# Side-chain substitutions in a minibinder against a PqqD family chaperone

A binder at this site had to satisfy several kinds of chemistry at once. The target, a PqqD family peptide modification chaperone from *Dechloromonas agitata*, presented a strand with backbone groups available for hydrogen bonding, hydrophobic side chains to be covered, and charged residues that are costly to bury without partners. Every structure and outcome described here was computed rather than measured.

Target sequence: MAHLRADAEILWREVDEGWIRFDTFSGTTLLLSPLARFVLSAIDESAEALSPAQIVELVLAEEGDADPADCFVEVESTLQILSGAELIEPCRL

Starting minibinder of 85 residues: MSRRSLLELIERSGFVLEFDFSDFDDLDPEAFLEGLRLRFIQKDEDGNLVVYEYSASQFSPEEREIILRIVRVLIELYQEVAERR

Predicted starting complex, target first:
Amino acid sequence: MAHLRADAEILWREVDEGWIRFDTFSGTTLLLSPLARFVLSAIDESAEALSPAQIVELVLAEEGDADPADCFVEVESTLQILSGAELIEPCRL
Amino acid sequence: MSRRSLLELIERSGFVLEFDFSDFDDLDPEAFLEGLRLRFIQKDEDGNLVVYEYSASQFSPEEREIILRIVRVLIELYQEVAERR
């Protein structure tokens, strides 16, 4: 299950390549792909931890033409990258 | 030469790129760019998570222009944060 690490204040800015995320506490500056931002935001807005399968369902709802198998692979990869960047808690499968 | 380019890295659907700055006293985009290091968390061909680190000097002129555009946005953001204090 994945869930968002708590942060005090985050500032977002959209650019052509995705989303700038600035953490006002640490000064950490990231650029997230659109998928990475979507996955992170879904976890942040959820009252409960989300499984990879639940996140895939949310992505497919937004990207109606996406291939489910490719989506699952991309979401799993994105979750591992987000966890490695310490933006979410470790995901257990 | 088959080196990963900035464009190849950001074409991936699920990337996270960290901007690491050595100094930020001068809000000149070109100076900012020259002190910048980029860190990518990626999966390699074997599926392992690795961190790639690059300096802006390793990018083509086209890639540098992309980074400069982003840097200008970052500078505006940092000035906004500084004004809140």

The binder's first strand paired with the target strand around Thr29 and Leu31, while its third helix lay across target Arg13, Ile20 and Phe22. Each mutant was made from, and compared with, the best design so far, termed the baseline. Substitutions always refer to the binder.

## V73L + E80D

In the binder's third helix, Val73 packed against target Arg13, Val15 and Ile20, and Glu80 formed a salt bridge with that arginine. The mutant ranked far worse. Leu73 retained only target Arg13, and Asp80 had no steady partner. Leucine may have fitted poorly and aspartate fallen short, but their effects could not be separated.

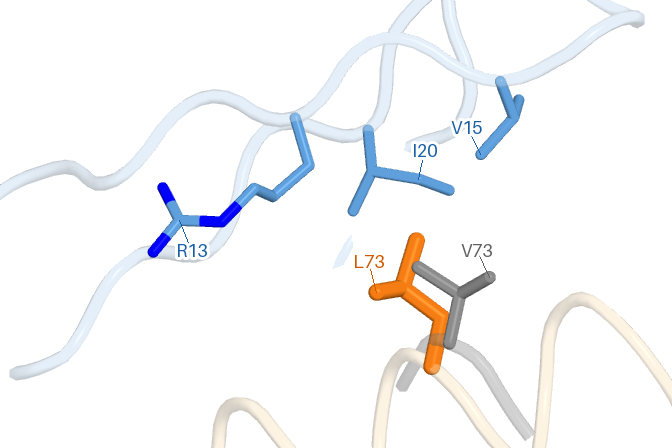
V73L beside target Arg13, Val15 and Ile20, with the old side chain gray, the new one orange and target residues blue. Only one of the repeated predictions is pictured each time, with dashes for its possible hydrogen bonds; some don't hold up in repeat predictions, and the text doesn't count them.

## F15Y

Phe15, in the binder's first strand, packed on target Leu31, Leu32 and Ser33 and hydrogen-bonded to Ser33 through its backbone. Tyrosine was predicted to be deleterious. It only grazed target Leu31, and the hydrogen bonds of binder Ser13 also disappeared, suggesting that the added hydroxyl disturbed this end of the strand.

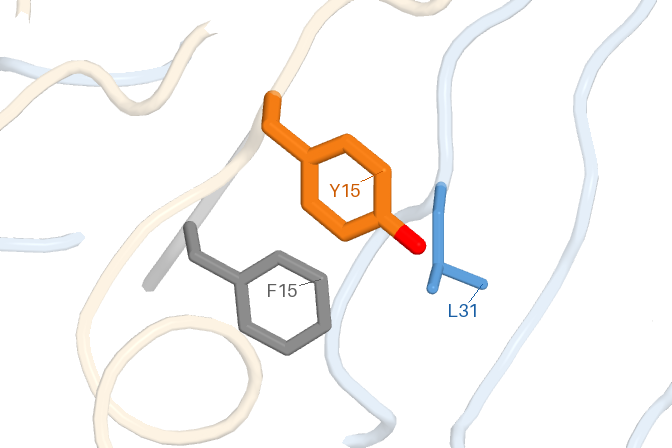
F15Y near target Leu31, with the old binder superposed on the new pose.

## K43T

Lys43, in the binder's second strand, hydrogen-bonded to target Gln80. The threonine mutant ranked worse. Thr43 bonded to target Ser77 and still touched Gln80, but the pose shifted and binder Ser13 lost its hydrogen bonds. The shorter side chain may have favored a position less suited to the remaining interface.

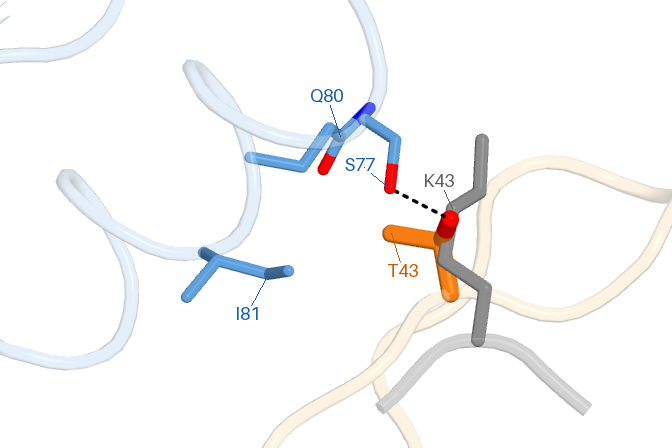
K43T with target Ser77, Gln80 and Ile81.

## F19I

Binder Phe19 packed on target Thr29 and paired with its backbone. Isoleucine was predicted to be damaging. The packing survived but the backbone hydrogen bond did not, so strand pairing may have depended on the shape of this side chain.

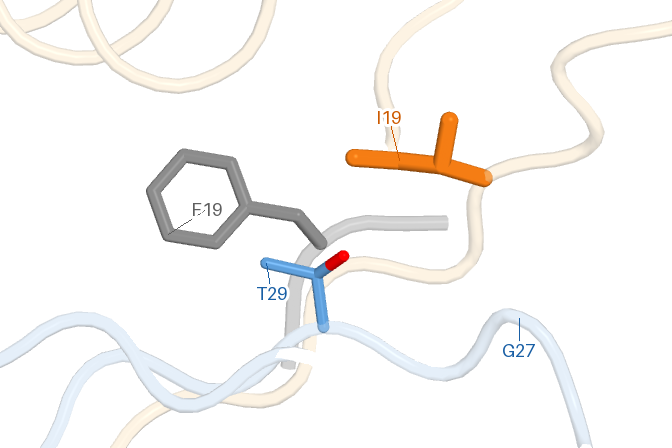
F19I near target Gly27 and Thr29, with the old binder overlaid on the new pose.

## V73W

Tryptophan replaced the binder valine that rested on target Arg13, Val15 and Ile20. This was predicted to be strongly deleterious. The complex could not be modelled with confidence, leaving no contacts to interpret, although limited room at position 73 would fit both this result and the leucine mutant.

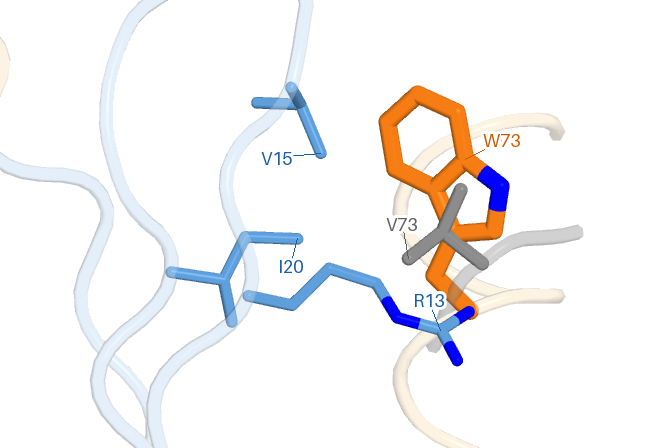
V73W with target Arg13, Val15 and Ile20.

## L17V + R69H

Binder Leu17 both paired with and packed on target Leu31, while Arg69, in the third helix, formed salt bridges with target Asp16 and Glu17. The mutant ranked worse. Val17 kept the backbone bond without the packing, and His69, shorter and mostly uncharged, made no lasting contact. Either loss could have been responsible.

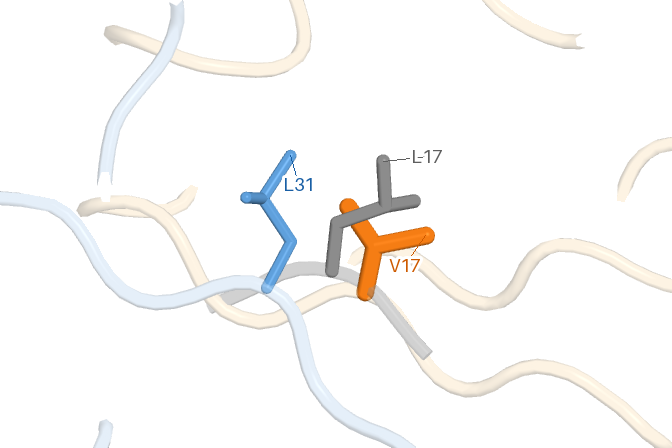
L17V beside target Leu31.

## S13R + L27Y

Both binder positions lay in loops. Ser13 hydrogen-bonded to target Glu74 and, through its backbone, to Ser33, whereas Leu27 had no steady target contact. The pair was predicted to be beneficial and became the baseline. Binder Arg13 kept the backbone bond, packed on target Leu35 and Glu74, and formed salt bridges with Glu63 and Glu74. Tyr27 gained no partner, making charge complementarity at position 13 the likelier explanation, although neither substitution was tested alone.

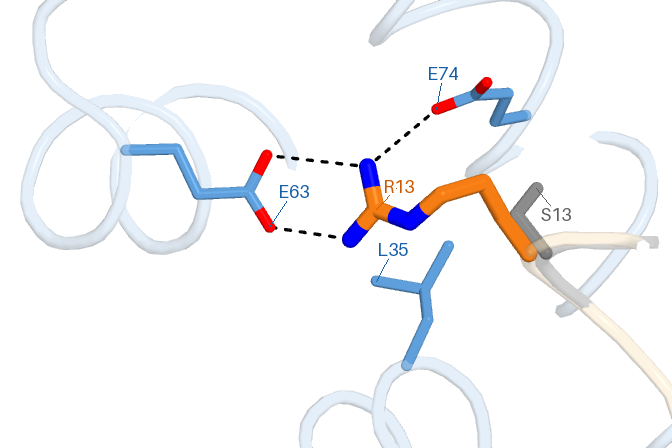
S13R with target Leu35, Glu63 and Glu74.

## F15H + L74E

Binder Phe15 covered target Leu31 to Ser33, and Leu74, in the third helix, packed on target Ile20 and Thr29. The combination was predicted to be severely damaging. The pose moved, His15 lay against target Ile81 instead, and Glu74 of the binder hydrogen-bonded to target Thr29 but left Ile20. Polar groups probably suited these largely nonpolar surroundings poorly.

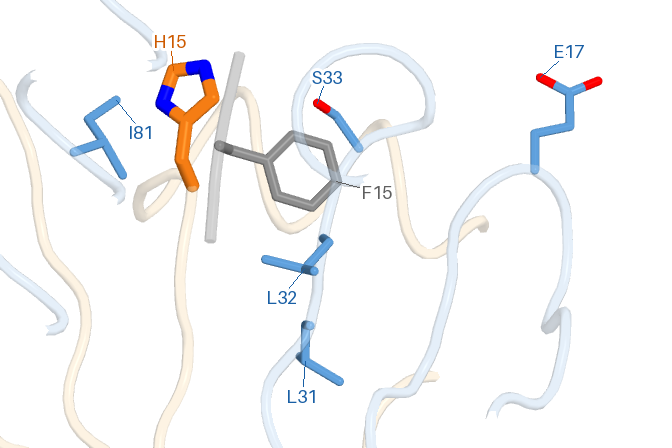
F15H with target Glu17, Leu31, Leu32, Ser33 and Ile81.

## E18V + R69M

Glu18, in the binder's first strand, packed on target Leu30, and binder Arg69 paired with the acidic target residues Asp16 and Glu17. This mutant ranked much worse. Neither new side chain held a steady contact. As with histidine, the lost positive charge at position 69 was a plausible cause, but again a second substitution confounded it.

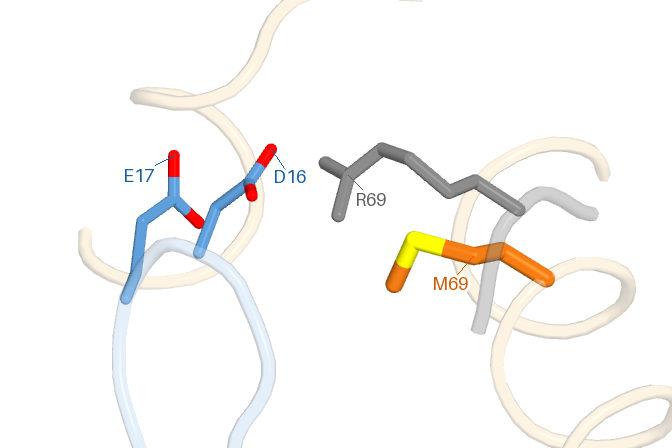
R69M near target Asp16 and Glu17.

## F19Y + Y78F

A hydroxyl was added to binder Phe19, which contacted target Thr29 and Leu31, and removed from binder Tyr78, which packed on target Phe22 and hydrogen-bonded to Thr29. The exchange was predicted to be strongly deleterious. Tyr19 merely brushed target Gly27, and Phe78 kept only its packing. Losing both the backbone and side-chain hydrogen bonds to target Thr29 may explain the result.

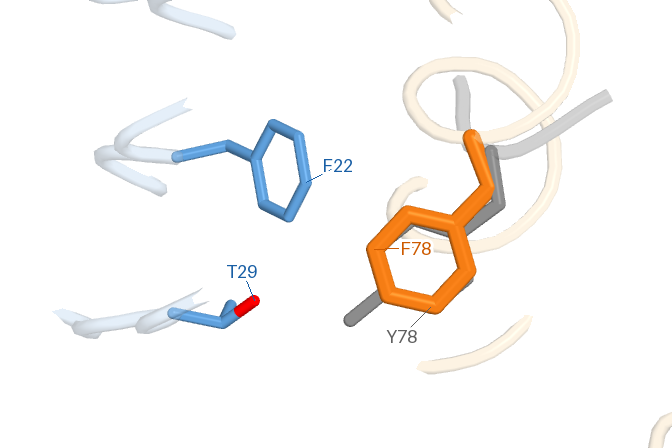
Y78F with target Phe22 and Thr29.

## F15Y on the S13R + L27Y baseline

Tyrosine again replaced the binder phenylalanine lying on target Leu31, Leu32 and Ser33. Here it ranked far worse. The ring packed more widely, reaching target Ala36 and Ile81, yet its backbone bonds to Ser33 were lost, and binder Arg13 left target Ser33, Leu35 and Glu63. Extra packing apparently could not compensate.

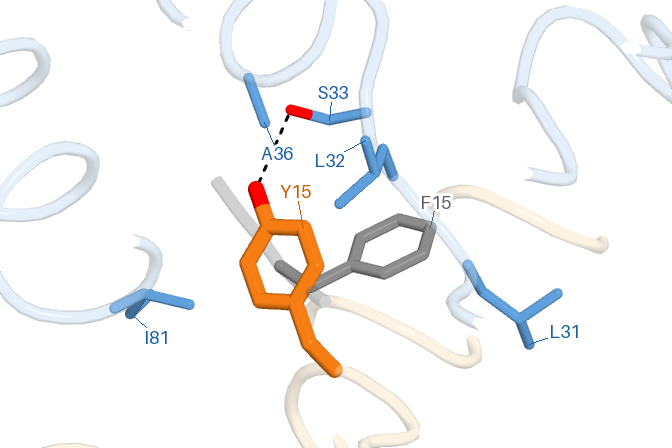
F15Y among target Leu31, Leu32, Ser33, Ala36 and Ile81, with the old binder superposed on the new pose.

## E80L

Binder Glu80 formed a salt bridge with target Arg13. Leucine was predicted to be neutral, and the baseline was retained. Leu80 scarcely touched the arginine, while binder Ile70 and Val73 gained packing on target Ile20 and Arg13, respectively. The salt bridge thus appeared dispensable, which hinted that V73L had been the costlier half of V73L + E80D.

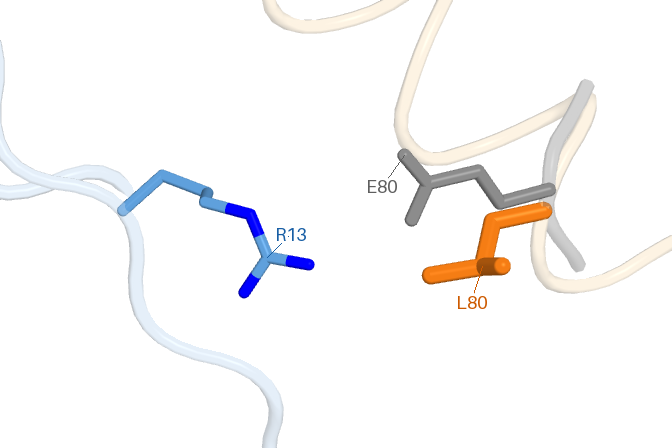
E80L beside target Arg13.

## F15M + V16F

In the binder's first strand, Phe15 packed on target Leu31 to Ser33, and Val16 on target Leu30 and Ile81. The mutant ranked far below the baseline. Met15 only skimmed target Leu31, and Phe16 made marginal contact with Leu30 and Leu31. Both remained hydrophobic, so shape seemed to matter as well as polarity.

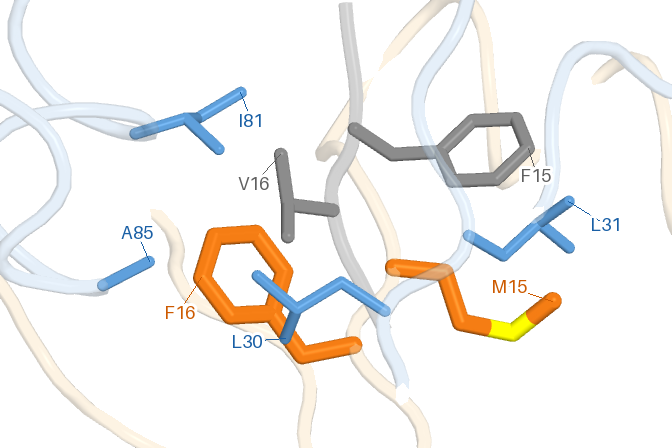
F15M + V16F with target Leu30, Leu31, Ile81 and Ala85, the old binder overlaid on the new pose.

## R13I + E80P

Binder Arg13 engaged target Ser33, Leu35, Glu63 and Glu74, while binder Glu80 paired with the target's own Arg13. These substitutions were predicted to be highly damaging. Ile13 retained only the packing on target Leu35, and Pro80 had no stable contact. Isoleucine could not complement the acidic patch, and proline may also have distorted the binder helix.

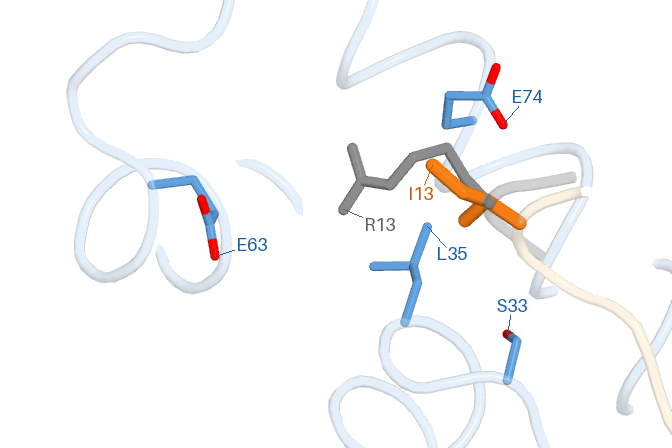
R13I with target Ser33, Leu35, Glu63 and Glu74.

## R13Y + L49S

Binder Arg13 bridged target Glu63 and Glu74, and Leu49, in the binder's third strand, packed on target Gln80. The mutant ranked much worse. Neither replacement maintained a contact, and binder Phe15 separated from target Ser33. This was consistent with a preference for positive charge at position 13, though the lost leucine could also have contributed.

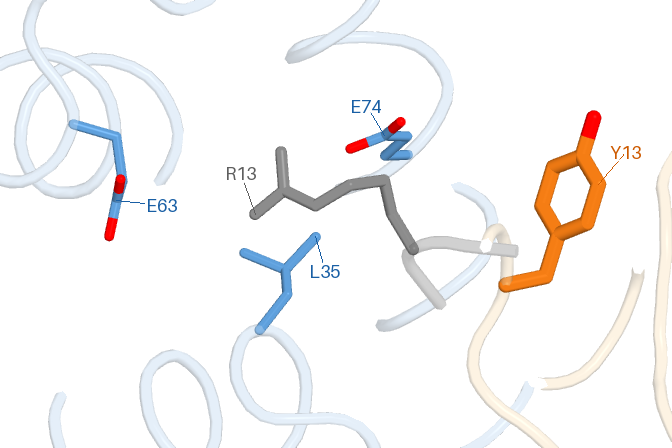
R13Y near target Leu35, Glu63 and Glu74.

## G14S

Gly14, in the loop before the binder's first strand, made only glancing contact with target Ser33, Thr78 and Ile81. Serine was predicted to be advantageous and was carried forward. It hydrogen-bonded to target Thr78 and to both the backbone and side chain of Glu74, and packed on Thr78. A small hydroxyl-bearing side chain probably filled unused space while securing the loop to the target helix.

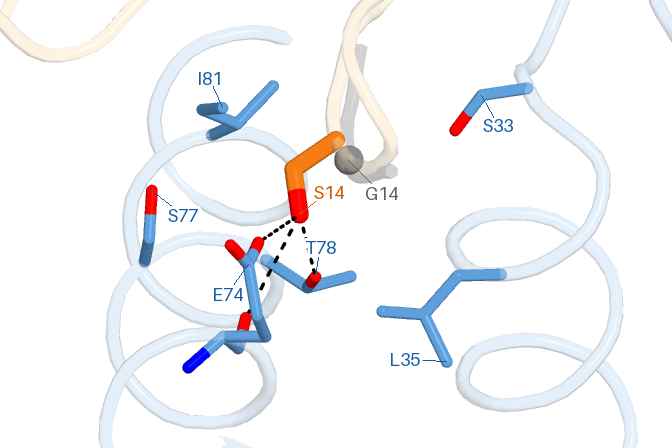
G14S with target Ser33, Leu35, Glu74, Ser77, Thr78 and Ile81.

## E45S

Glu45 lay in a binder loop with no steady target contact. Serine was predicted to be tolerated, without advantage, and was not retained. It likewise found no partner, as expected away from the interface.

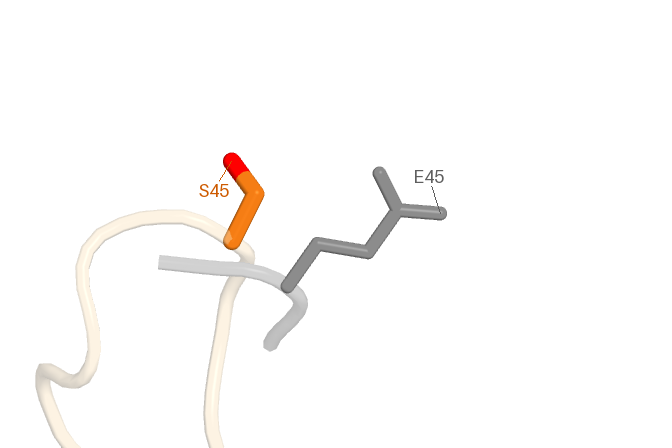
E45S, with no target residue close enough to be drawn.

## D23N

Asp23, another binder loop residue, had no persistent contact with the target. The asparagine mutant ranked about level with the baseline, which was kept. Asn23 made no steady contact either, suggesting that this charge mattered little.

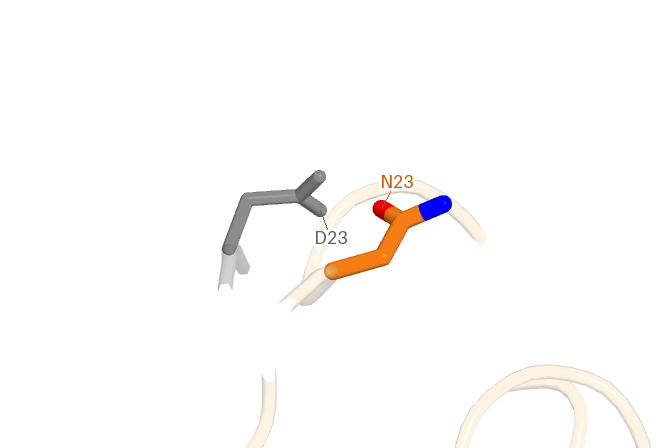
D23N, with no target residue within drawing range.

## The final design and the requirements of the site

The best design carried S13R + G14S + L27Y. It ranked better than the starting design, and its interface was predicted with confidence.

Final sequence: MSRRSLLELIERRSFVLEFDFSDFDDYDPEAFLEGLRLRFIQKDEDGNLVVYEYSASQFSPEEREIILRIVRVLIELYQEVAERR

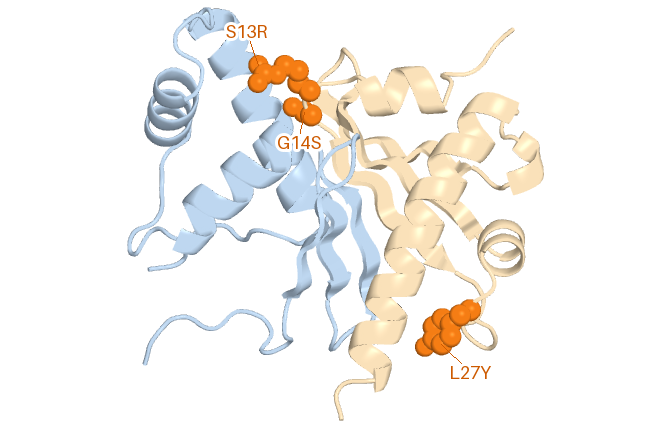
The final complex, with the target pale blue, the binder pale orange and side chains that differ from the start as orange spheres.

The predictions favored a binder strand paired with target Thr29, Leu31 and Ser33, with phenylalanine at binder positions 15 and 19 and with Val16 and Leu17 supplying aliphatic packing. In the preceding loop they favored a long, positive side chain at 13, which in the final model bridged to target Glu63 and packed on Glu74, and a small hydrogen-bonding residue at 14, facing target Glu74 and Thr78. Binder Lys43 was preferred to threonine opposite target Gln80.

Along the third helix, the favored designs kept a compact valine at 73, leucine at 74 against target Ile20, Tyr78 bonded to target Thr29, and Arg69 opposite target Asp16 and Glu17, although the evidence for the last three came only from paired substitutions. Binder positions 23 and 45 accepted the polar replacements tried, and position 80 accepted leucine. The predictions argued against bulk at 73, against even conservative replacement of Phe15, and against gaining side-chain packing at the expense of the backbone hydrogen bonds that held the strands together.